The target is a phosphotransferase from Nocardia.

Target sequence: MRNLDQLAGPETRWLAWAEGETLLHTDLRPDNLLVTAGGTVVVVDWAWPCRGAAWVDLAFLAPAIAGAGIDPDPILADQPTTRDLDPVAVDSLLCAMVGYWATQSRLPGPPRSPGLRAYQARAAQTSLTWLKSRTGRS

Starting binder: MSRKERVLFKAVDLVSNPENNEERIKSLGIVLDISPEYSSPSFRSSSSSSSSIGGIPPDILEKAEKYKEEYKGEDLGLERID

Backbone model:
Amino acid sequence: MRNLDQLAGPETRWLAWAEGETLLHTDLRPDNLLVTAGGTVVVVDWAWPCRGAAWVDLAFLAPAIAGAGIDPDPILADQPTTRDLDPVAVDSLLCAMVGYWATQSRLPGPPRSPGLRAYQARAAQTSLTWLKSRTGRS
Amino acid sequence: MSRKERVLFKAVDLVSNPENNEERIKSLGIVLDISPEYSSPSFRSSSSSSSSIGGIPPDILEKAEKYKEEYKGEDLGLERID
């Protein structure tokens, strides 16, 4: 809830598609993914959970996919929550995420998370590069 | 395909498919039971408000509590992907 409210400030178009009943994590990144011995993924660090549309969490995860060298766009085209989604929704949210992370990366690092600002700077740049690729493709 | 890539693809399926919402709630339940270190201190509050406490709908929390009890005391062999 609070995390999404901060993203909605300067860029708001994505809000038109954000309603839903899915449990959202809203801070998905590799540090928050664990794997069981059986190979199942467990999501941790639920700091800002809320209800919403499933595509929102996929959009939060996609910069990590891009950072691993994997093109997120074919993945989005395959998923039920994003394959028929107006591309403005993802583009709008990415724009908001880039702005938020870039701004936050300039703040002093918190004592309990000394790597947070460096991650935010990398995520902003990765997301910006991906966003430029999306808007230049068609 | 690397182990990290496989885990990322599993995470994509988990978060993007509405049919897997129950599996996501299982993850929350596991976190509630097995490791306080994976529970964010801000899970219950934020730096300037307590709105994060109201972020989990009561019906979802009730389901997560059932999964917490189901996995109580189990060693799941949790590992980071990095």
């Amino acid at each position: 809830m609070r995390n999404l409210d901060q993203l909605a400030g300067p860029e708001t178009r994505w809000l038109a598609w954000a309603e839903g009943e899915t449990l959202l994590h809203t801070d998905l990144r590799p540090d928050n993914l664990l794997v069981t011995a059986g190979g199942t993924v467990v999501v941790v660090d639920w700091a800002w959970p809320c209800r919403g549309a499933a595509w929102v969490d996929l959009a939060f995860l996609a910069p990590a996919i891009a950072g691993a060298g994997i093109d997120p766009d074919p993945i989005l085209a395959d998923q039920p929550t994003t394959r028929d989604l107006d591309p403005v929704a993802v583009d709008s949210l990415l724009c908001a995420m880039v702005g938020y992370w870039a701004t936050q990366s300039r703040l002093p690092g918190p004592p309990r998370s000394p790597g947070l600002r460096a991650y935010q700077a990398r995520a902003a740049q990765t997301s910006l590069t991906w966003l430029k690729s999306r808007t230049g493709r068609s | 395909m690397s182990r990290k890539e496989r885990v990322l693809f599993k995470a994509v399926d988990l978060v993007s498919n509405p049919e897997n919402n129950e599996e996501r709630i299982k993850s929350l339940g596991i976190v509630l039971d097995i490791s306080p270190e994976y529970s964010s201190p801000s899970f219950r509050s934020s730096s300037s408000s307590s709105s994060s406490i109201g972020g989990i709908p009561p019906d979802i929390l009730e389901k997560a509590e059932k999964y917490k009890e189901e996995y109580k005391g189990e060693d799941l062999g949790l590992e980071r992907i990095d």

Every structure and outcome here is a computed prediction, untested by experiment.

## Step 1: R80Y

If we give the binder R80Y, it is predicted to bind the target about as well as before. In a binder loop, R80 rests on target L34 and hydrogen-bonds to the backbone of target D31. Tyrosine keeps the packing and drops the hydrogen bond, which suggests that bond is worth little. The starting design remains our best so far, the incumbent.

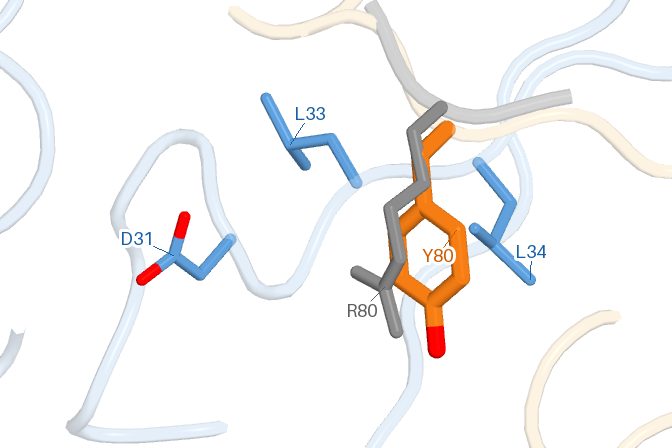
Here is R80Y beside target D31, L33 and L34, with the old side chain gray, the new one orange and the target residues blue. Throughout, dashed lines are the polar contacts of just the one model drawn; only those that persist from model to model count as bonds in the text.

## Step 2: S16N and I60V

The S16N, I60V variant is predicted to reduce affinity. In the binder's first helix, asparagine keeps serine's hydrogen bond to target Q79 and adds one to T81, but leaves target L58. Binder P18 also meets T81. In the third helix, valine still touches target L23. Perhaps thinner hydrophobic packing outweighs the new contacts, though we cannot separate the edits. We keep neither.

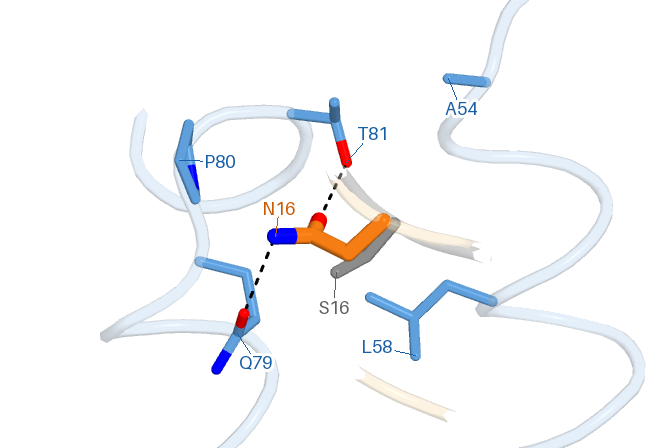
S16N appears among target A54, L58, Q79, P80 and T81.

## Step 3: R24V and V31R

Introduce R24V and V31R, and we see far looser predicted binding. Both sit in the binder's second helix, where R24 forms a salt bridge with target D57 and V31 lies against target V44 and W46. The variant cannot be placed reliably, so we reason from the old contacts: it removes a paired charge and puts another against a hydrophobic patch. Either could hurt, and the incumbent stays.

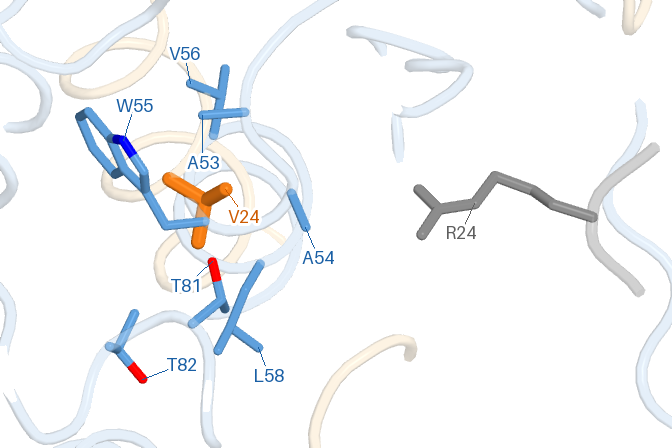
R24V is laid onto the earlier design's pose, with target A54, W55, L58 and T81 among the residues drawn.

## Step 4: S16H, I30G and D59Q

With S16H, I30G and D59Q, the binder is predicted to bind far worse. In the incumbent, S16 hydrogen-bonds to target Q79, I30 covers target V42, and D59 pairs with target R51. We get no trustworthy arrangement for the variant. Glycine removes a packing side chain and may loosen the second helix, histidine adds bulk, and glutamine removes a charge. Any might contribute, and all are dropped.

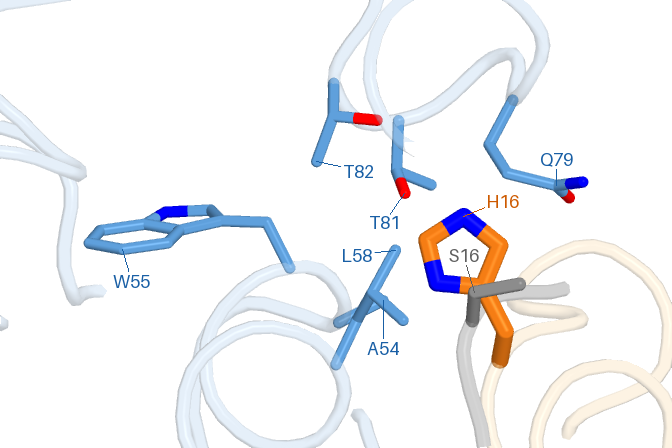
We see S16H with target residues including L58, Q79 and T81.

## Step 5: E5L

E5L comes out as an affinity-neutral edit in the prediction. Glutamate and leucine both lean on target I70 from the first helix, while binder V12 loses touch with target I75 in the variant. A greasier side chain seems to offer no net benefit here, so we keep E5.

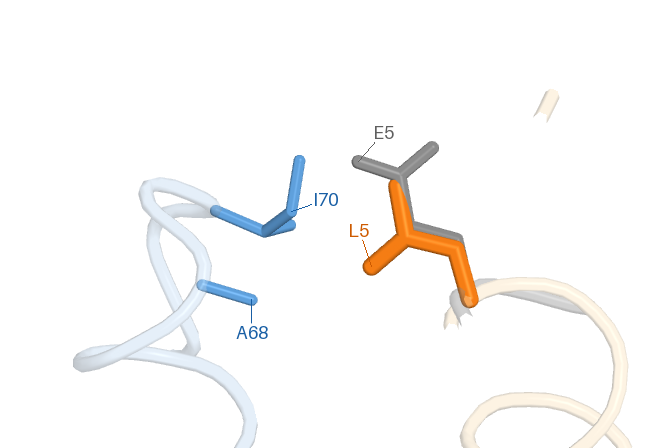
E5L sits beside target A68 and I70.

## Step 6: I25H, S27T and P57I

If we introduce I25H, S27T and P57I, we expect much looser binding. On the second helix, I25 only grazes target L23, while S27 hydrogen-bonds to the backbone of target V43. Loop residue P57 rests on target R51. The variant's position is uncertain. Threonine's extra methyl might crowd a close approach to the backbone, or losing proline might relax the loop, but the contacts cannot settle it. The incumbent stands.

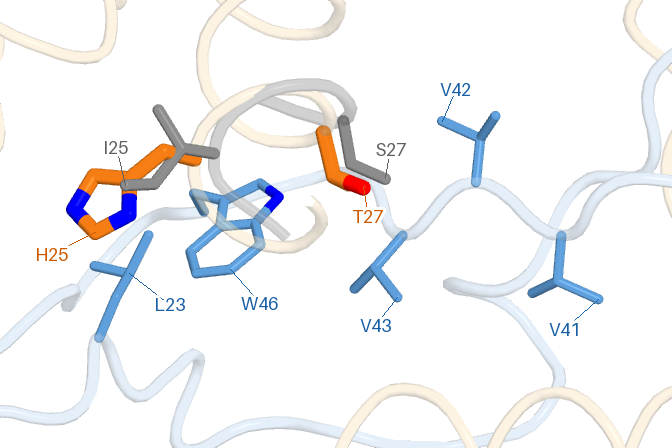
S27T and I25H are shown with target L23, V41, V42, V43 and W46.

## Step 7: S16L and I30W

Give the binder S16L and I30W, and it is predicted to bind worse. Leucine cannot make serine's side-chain hydrogen bond to target Q79, and tryptophan is much larger than the isoleucine lying on target V42. Lost bonding or crowding is plausible, but without a dependable model of this complex, both remain guesses. Neither edit goes forward.

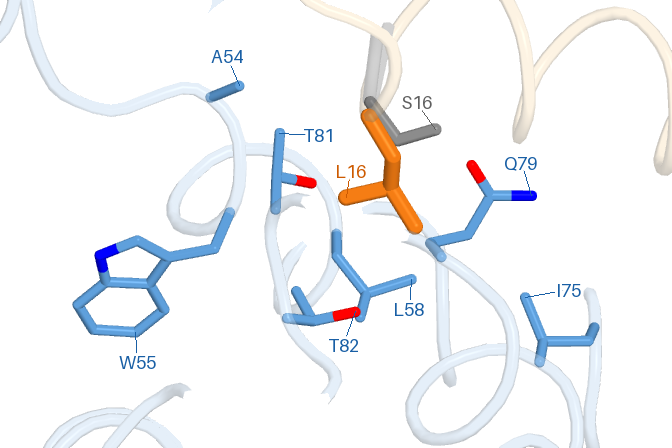
This view shows S16L with target residues including L58, I75, Q79 and T81.

## Step 8: R24K and S51E

Together, R24K and S51E are predicted to enhance affinity. Lysine preserves arginine's salt bridge to target D57 and its hydrogen bond to the backbone of target L23, while giving up packing on T22. In a binder loop, S51 only brushes target R2, and glutamate finds no lasting partner. The slimmer lysine may fit its site more comfortably, but the contacts do not clearly explain the gain. Both edits enter the new incumbent.

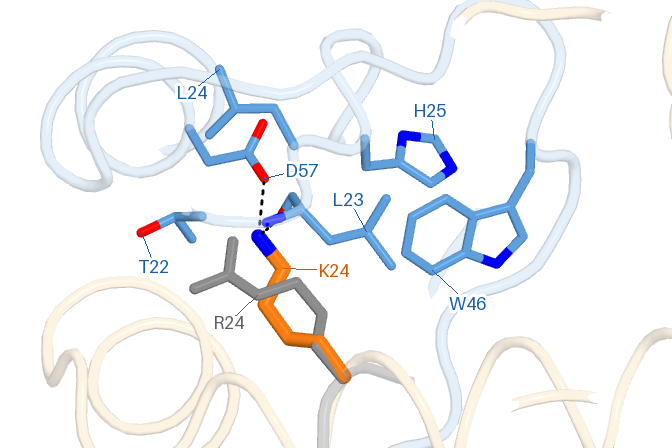
R24K is drawn with target T22, L23, L24, H25, W46 and D57.

## Step 9: K10V, V15H and N21Y

When we introduce K10V, V15H and N21Y, the computed binding is far looser. In the incumbent, K10 lies on target G39 and V41, V15 nestles against target L28, D57 and L58, and N21 hydrogen-bonds to the backbone of target L23. No convincing complex emerges afterward. A larger, polar histidine may suit valine's site poorly, and tyrosine may be too long to preserve asparagine's bond. We discard all three.

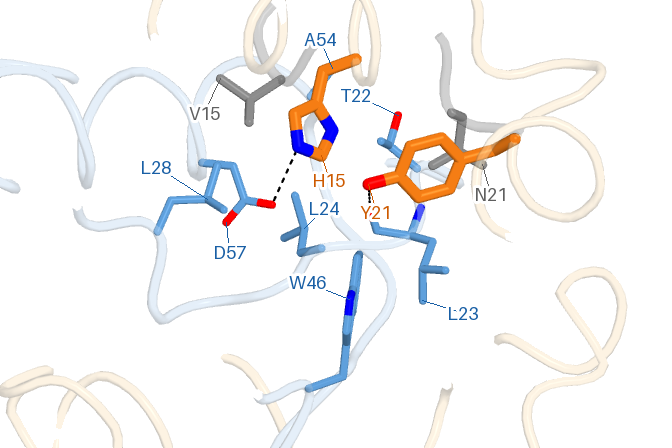
V15H and N21Y appear with target residues including T22, L23, L28 and D57.

## Step 10: D82N

If the binder is given D82N, it is expected to bind much as before. This is its last residue, and neither the incumbent's aspartate nor the new asparagine holds a persistent target contact. Removing the charge presumably has little to act on, and we retain D82.

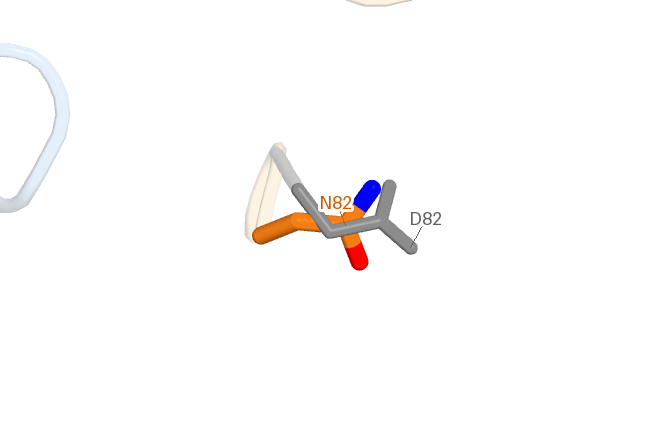
D82N is shown with no target residue near enough to draw.

## Step 11: G54K and I56V

The G54K, I56V variant is modelled as affinity-neutral. Both positions lie in the loop before the binder's third helix. G54 skims target N3, W48 and P49, and lysine skims only P49. Valine keeps isoleucine's packing on that same proline. Little of substance seems to change, and the incumbent stays.

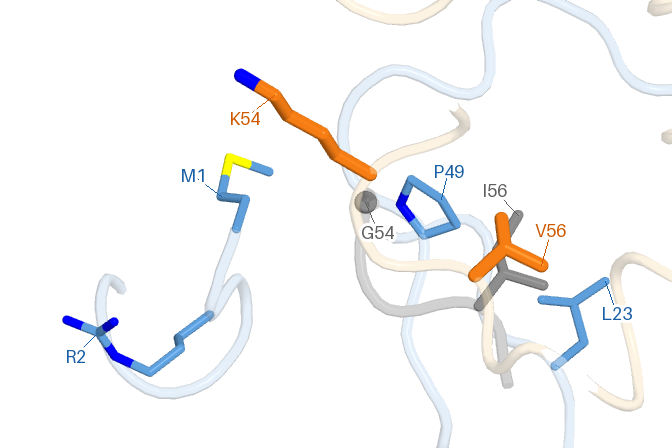
G54K and I56V are seen with target M1, R2, L23 and P49.

## Step 12: L28R

Introduce L28R, and we see much looser binding in the prediction. From the second helix, L28 presses on target W46, whereas the arginine variant has no reliable placement. This edit comes alone, so we can assign the loss to it. The likely reason is that a long, charged side chain is costly to bury where leucine covers an aromatic ring. We keep L28.

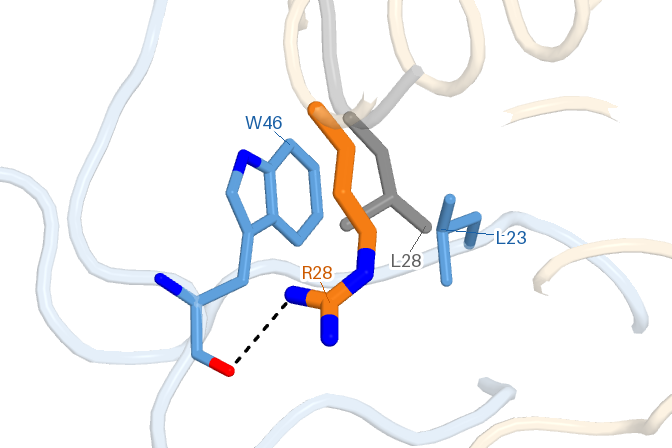
L28R lies beside target L23 and W46.

## Step 13: V12I, G54R and E79R

Given V12I, G54R and E79R, the binder is expected to bind no differently. Isoleucine touches the same target residues as valine: L58, I65, I75 and Q79. Binder R54 only grazes target P49. Binder position 79 bonds to target V35 backbone to backbone, which may explain why reversing its charge is tolerated. None of these edits is carried forward.

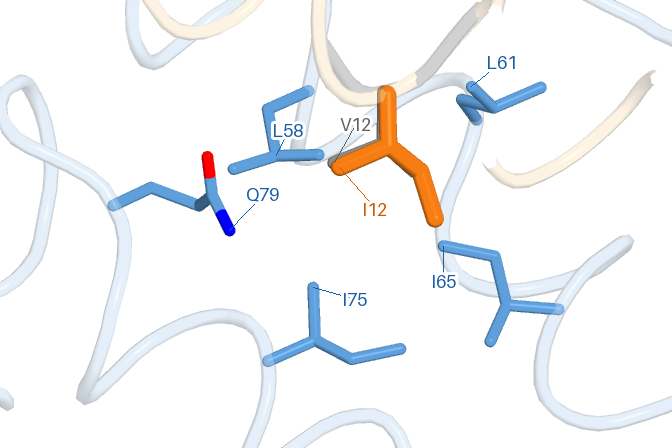
V12I is shown among target L58, L61, I65, I75 and Q79.

## Step 14: V31A

V31A is predicted to be an affinity-enhancing edit. Valine touches target V44 and W46, while alanine keeps only V44, and binder L28 now reaches target L23 as well. We can infer that trimming the side chain lets the second helix settle better, and alanine also favors helices more than valine does. This variant becomes the incumbent.

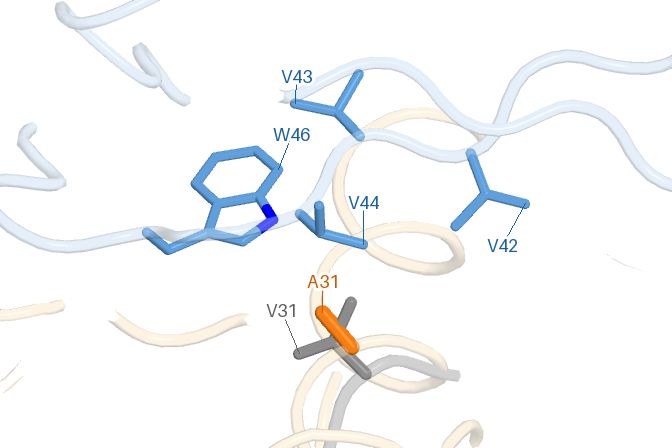
Here is V31A with target V42, V43, V44 and W46.

## Step 15: G55W, I56V and I60Y

If we introduce G55W, I56V and I60Y, we see tighter predicted binding. On the third helix, tyrosine keeps isoleucine's contact with target L23, extends onto E21 and hydrogen-bonds to its backbone. Binder V56 now touches target L23 and C50 as well as P49. Position 55 stays marginal, trading glancing contact with target P49 and C50 for R51.

Elsewhere, binder K4 meets target P30, binder L8 meets target A64, and binder N21 bonds to the backbone of target E21, although binder D59 loses its salt bridge to target R51. Tyrosine is an attractive explanation, with a ring for packing and a hydroxyl for bonding, but no variant isolates it. All three edits join the incumbent.

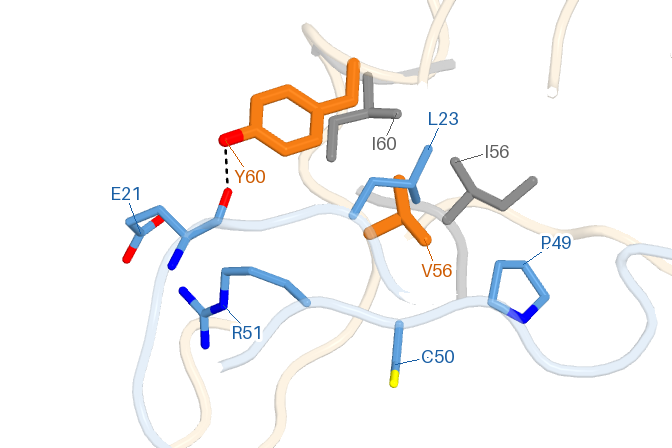
I60Y and I56V are drawn with target E21, L23, P49, C50 and R51.

## Step 16: K24Q, Y38W and P57V

With K24Q, Y38W and P57V, the binder is predicted to bind worse. Glutamine touches target W46 but gives up lysine's salt bridge to D57 and hydrogen bond to L23. In the binder's loops, tryptophan keeps target L34 while losing V44 and the backbone bond to D45, and valine still rests on target R51.

Binder N21 and S52 also lose their hydrogen bonds to target E21 and L15, respectively, and binder V56 leaves target L23. The missing positive charge is a plausible cause, though the other edits may share the blame. The incumbent holds.

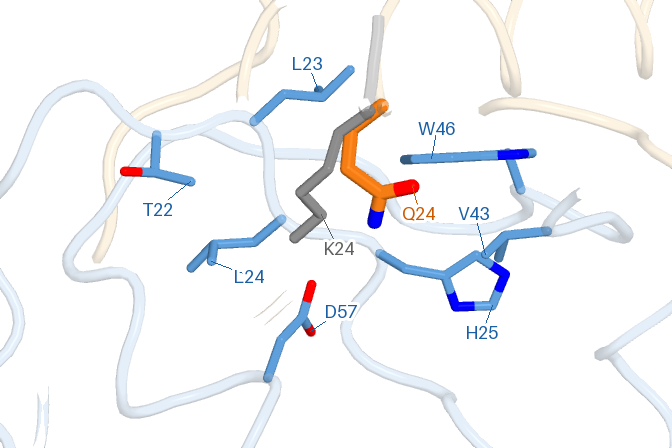
K24Q appears with target residues including L23, W46 and D57.

## What this target asks of a binder

Our best design comes from step 15 and carries R24K, V31A, S51E, G55W, I56V and I60Y. It is predicted to bind far better than the start, with a confidently modelled interface.

Final binder: MSRKERVLFKAVDLVSNPENNEEKIKSLGIALDISPEYSSPSFRSSSSSSESIGWVPPDYLEKAEKYKEEYKGEDLGLERID

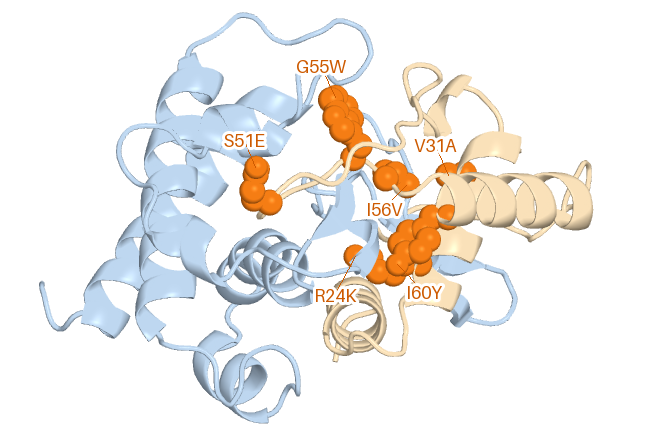
The whole final complex shows the target in pale blue and the binder in pale orange, with side chains that differ from the start as orange spheres.

The predictions favor a second helix with leucine at 28 against target L23 and W46, and a small alanine at 31 against target V44. These are our clearest lessons, because each rests on a single edit. Combined edits suggest keeping a positive charge at 24, lysine in the best design, to pair with target D57. They also favor retaining I30 on target V42, and the compact, polar N21 and S27 for bonding to the target's backbone.

On the first helix, the favored design has aliphatic side chains at 12 and 15 against target L58, and serine at 16 beside target Q79. Every larger replacement at 16 fares worse, though always in company. Farther along, binder Y38, V56, P57 and Y60 supply packing, with Y60 also bonding to the backbone of target E21. Binder positions 5, 54, 79, 80 and 82 tolerate the edits tried without benefit.

Above all, the predictions argue against arginine at binder position 28 and, more tentatively, against neutralizing position 24 or putting bulky polar side chains at 15 and 31.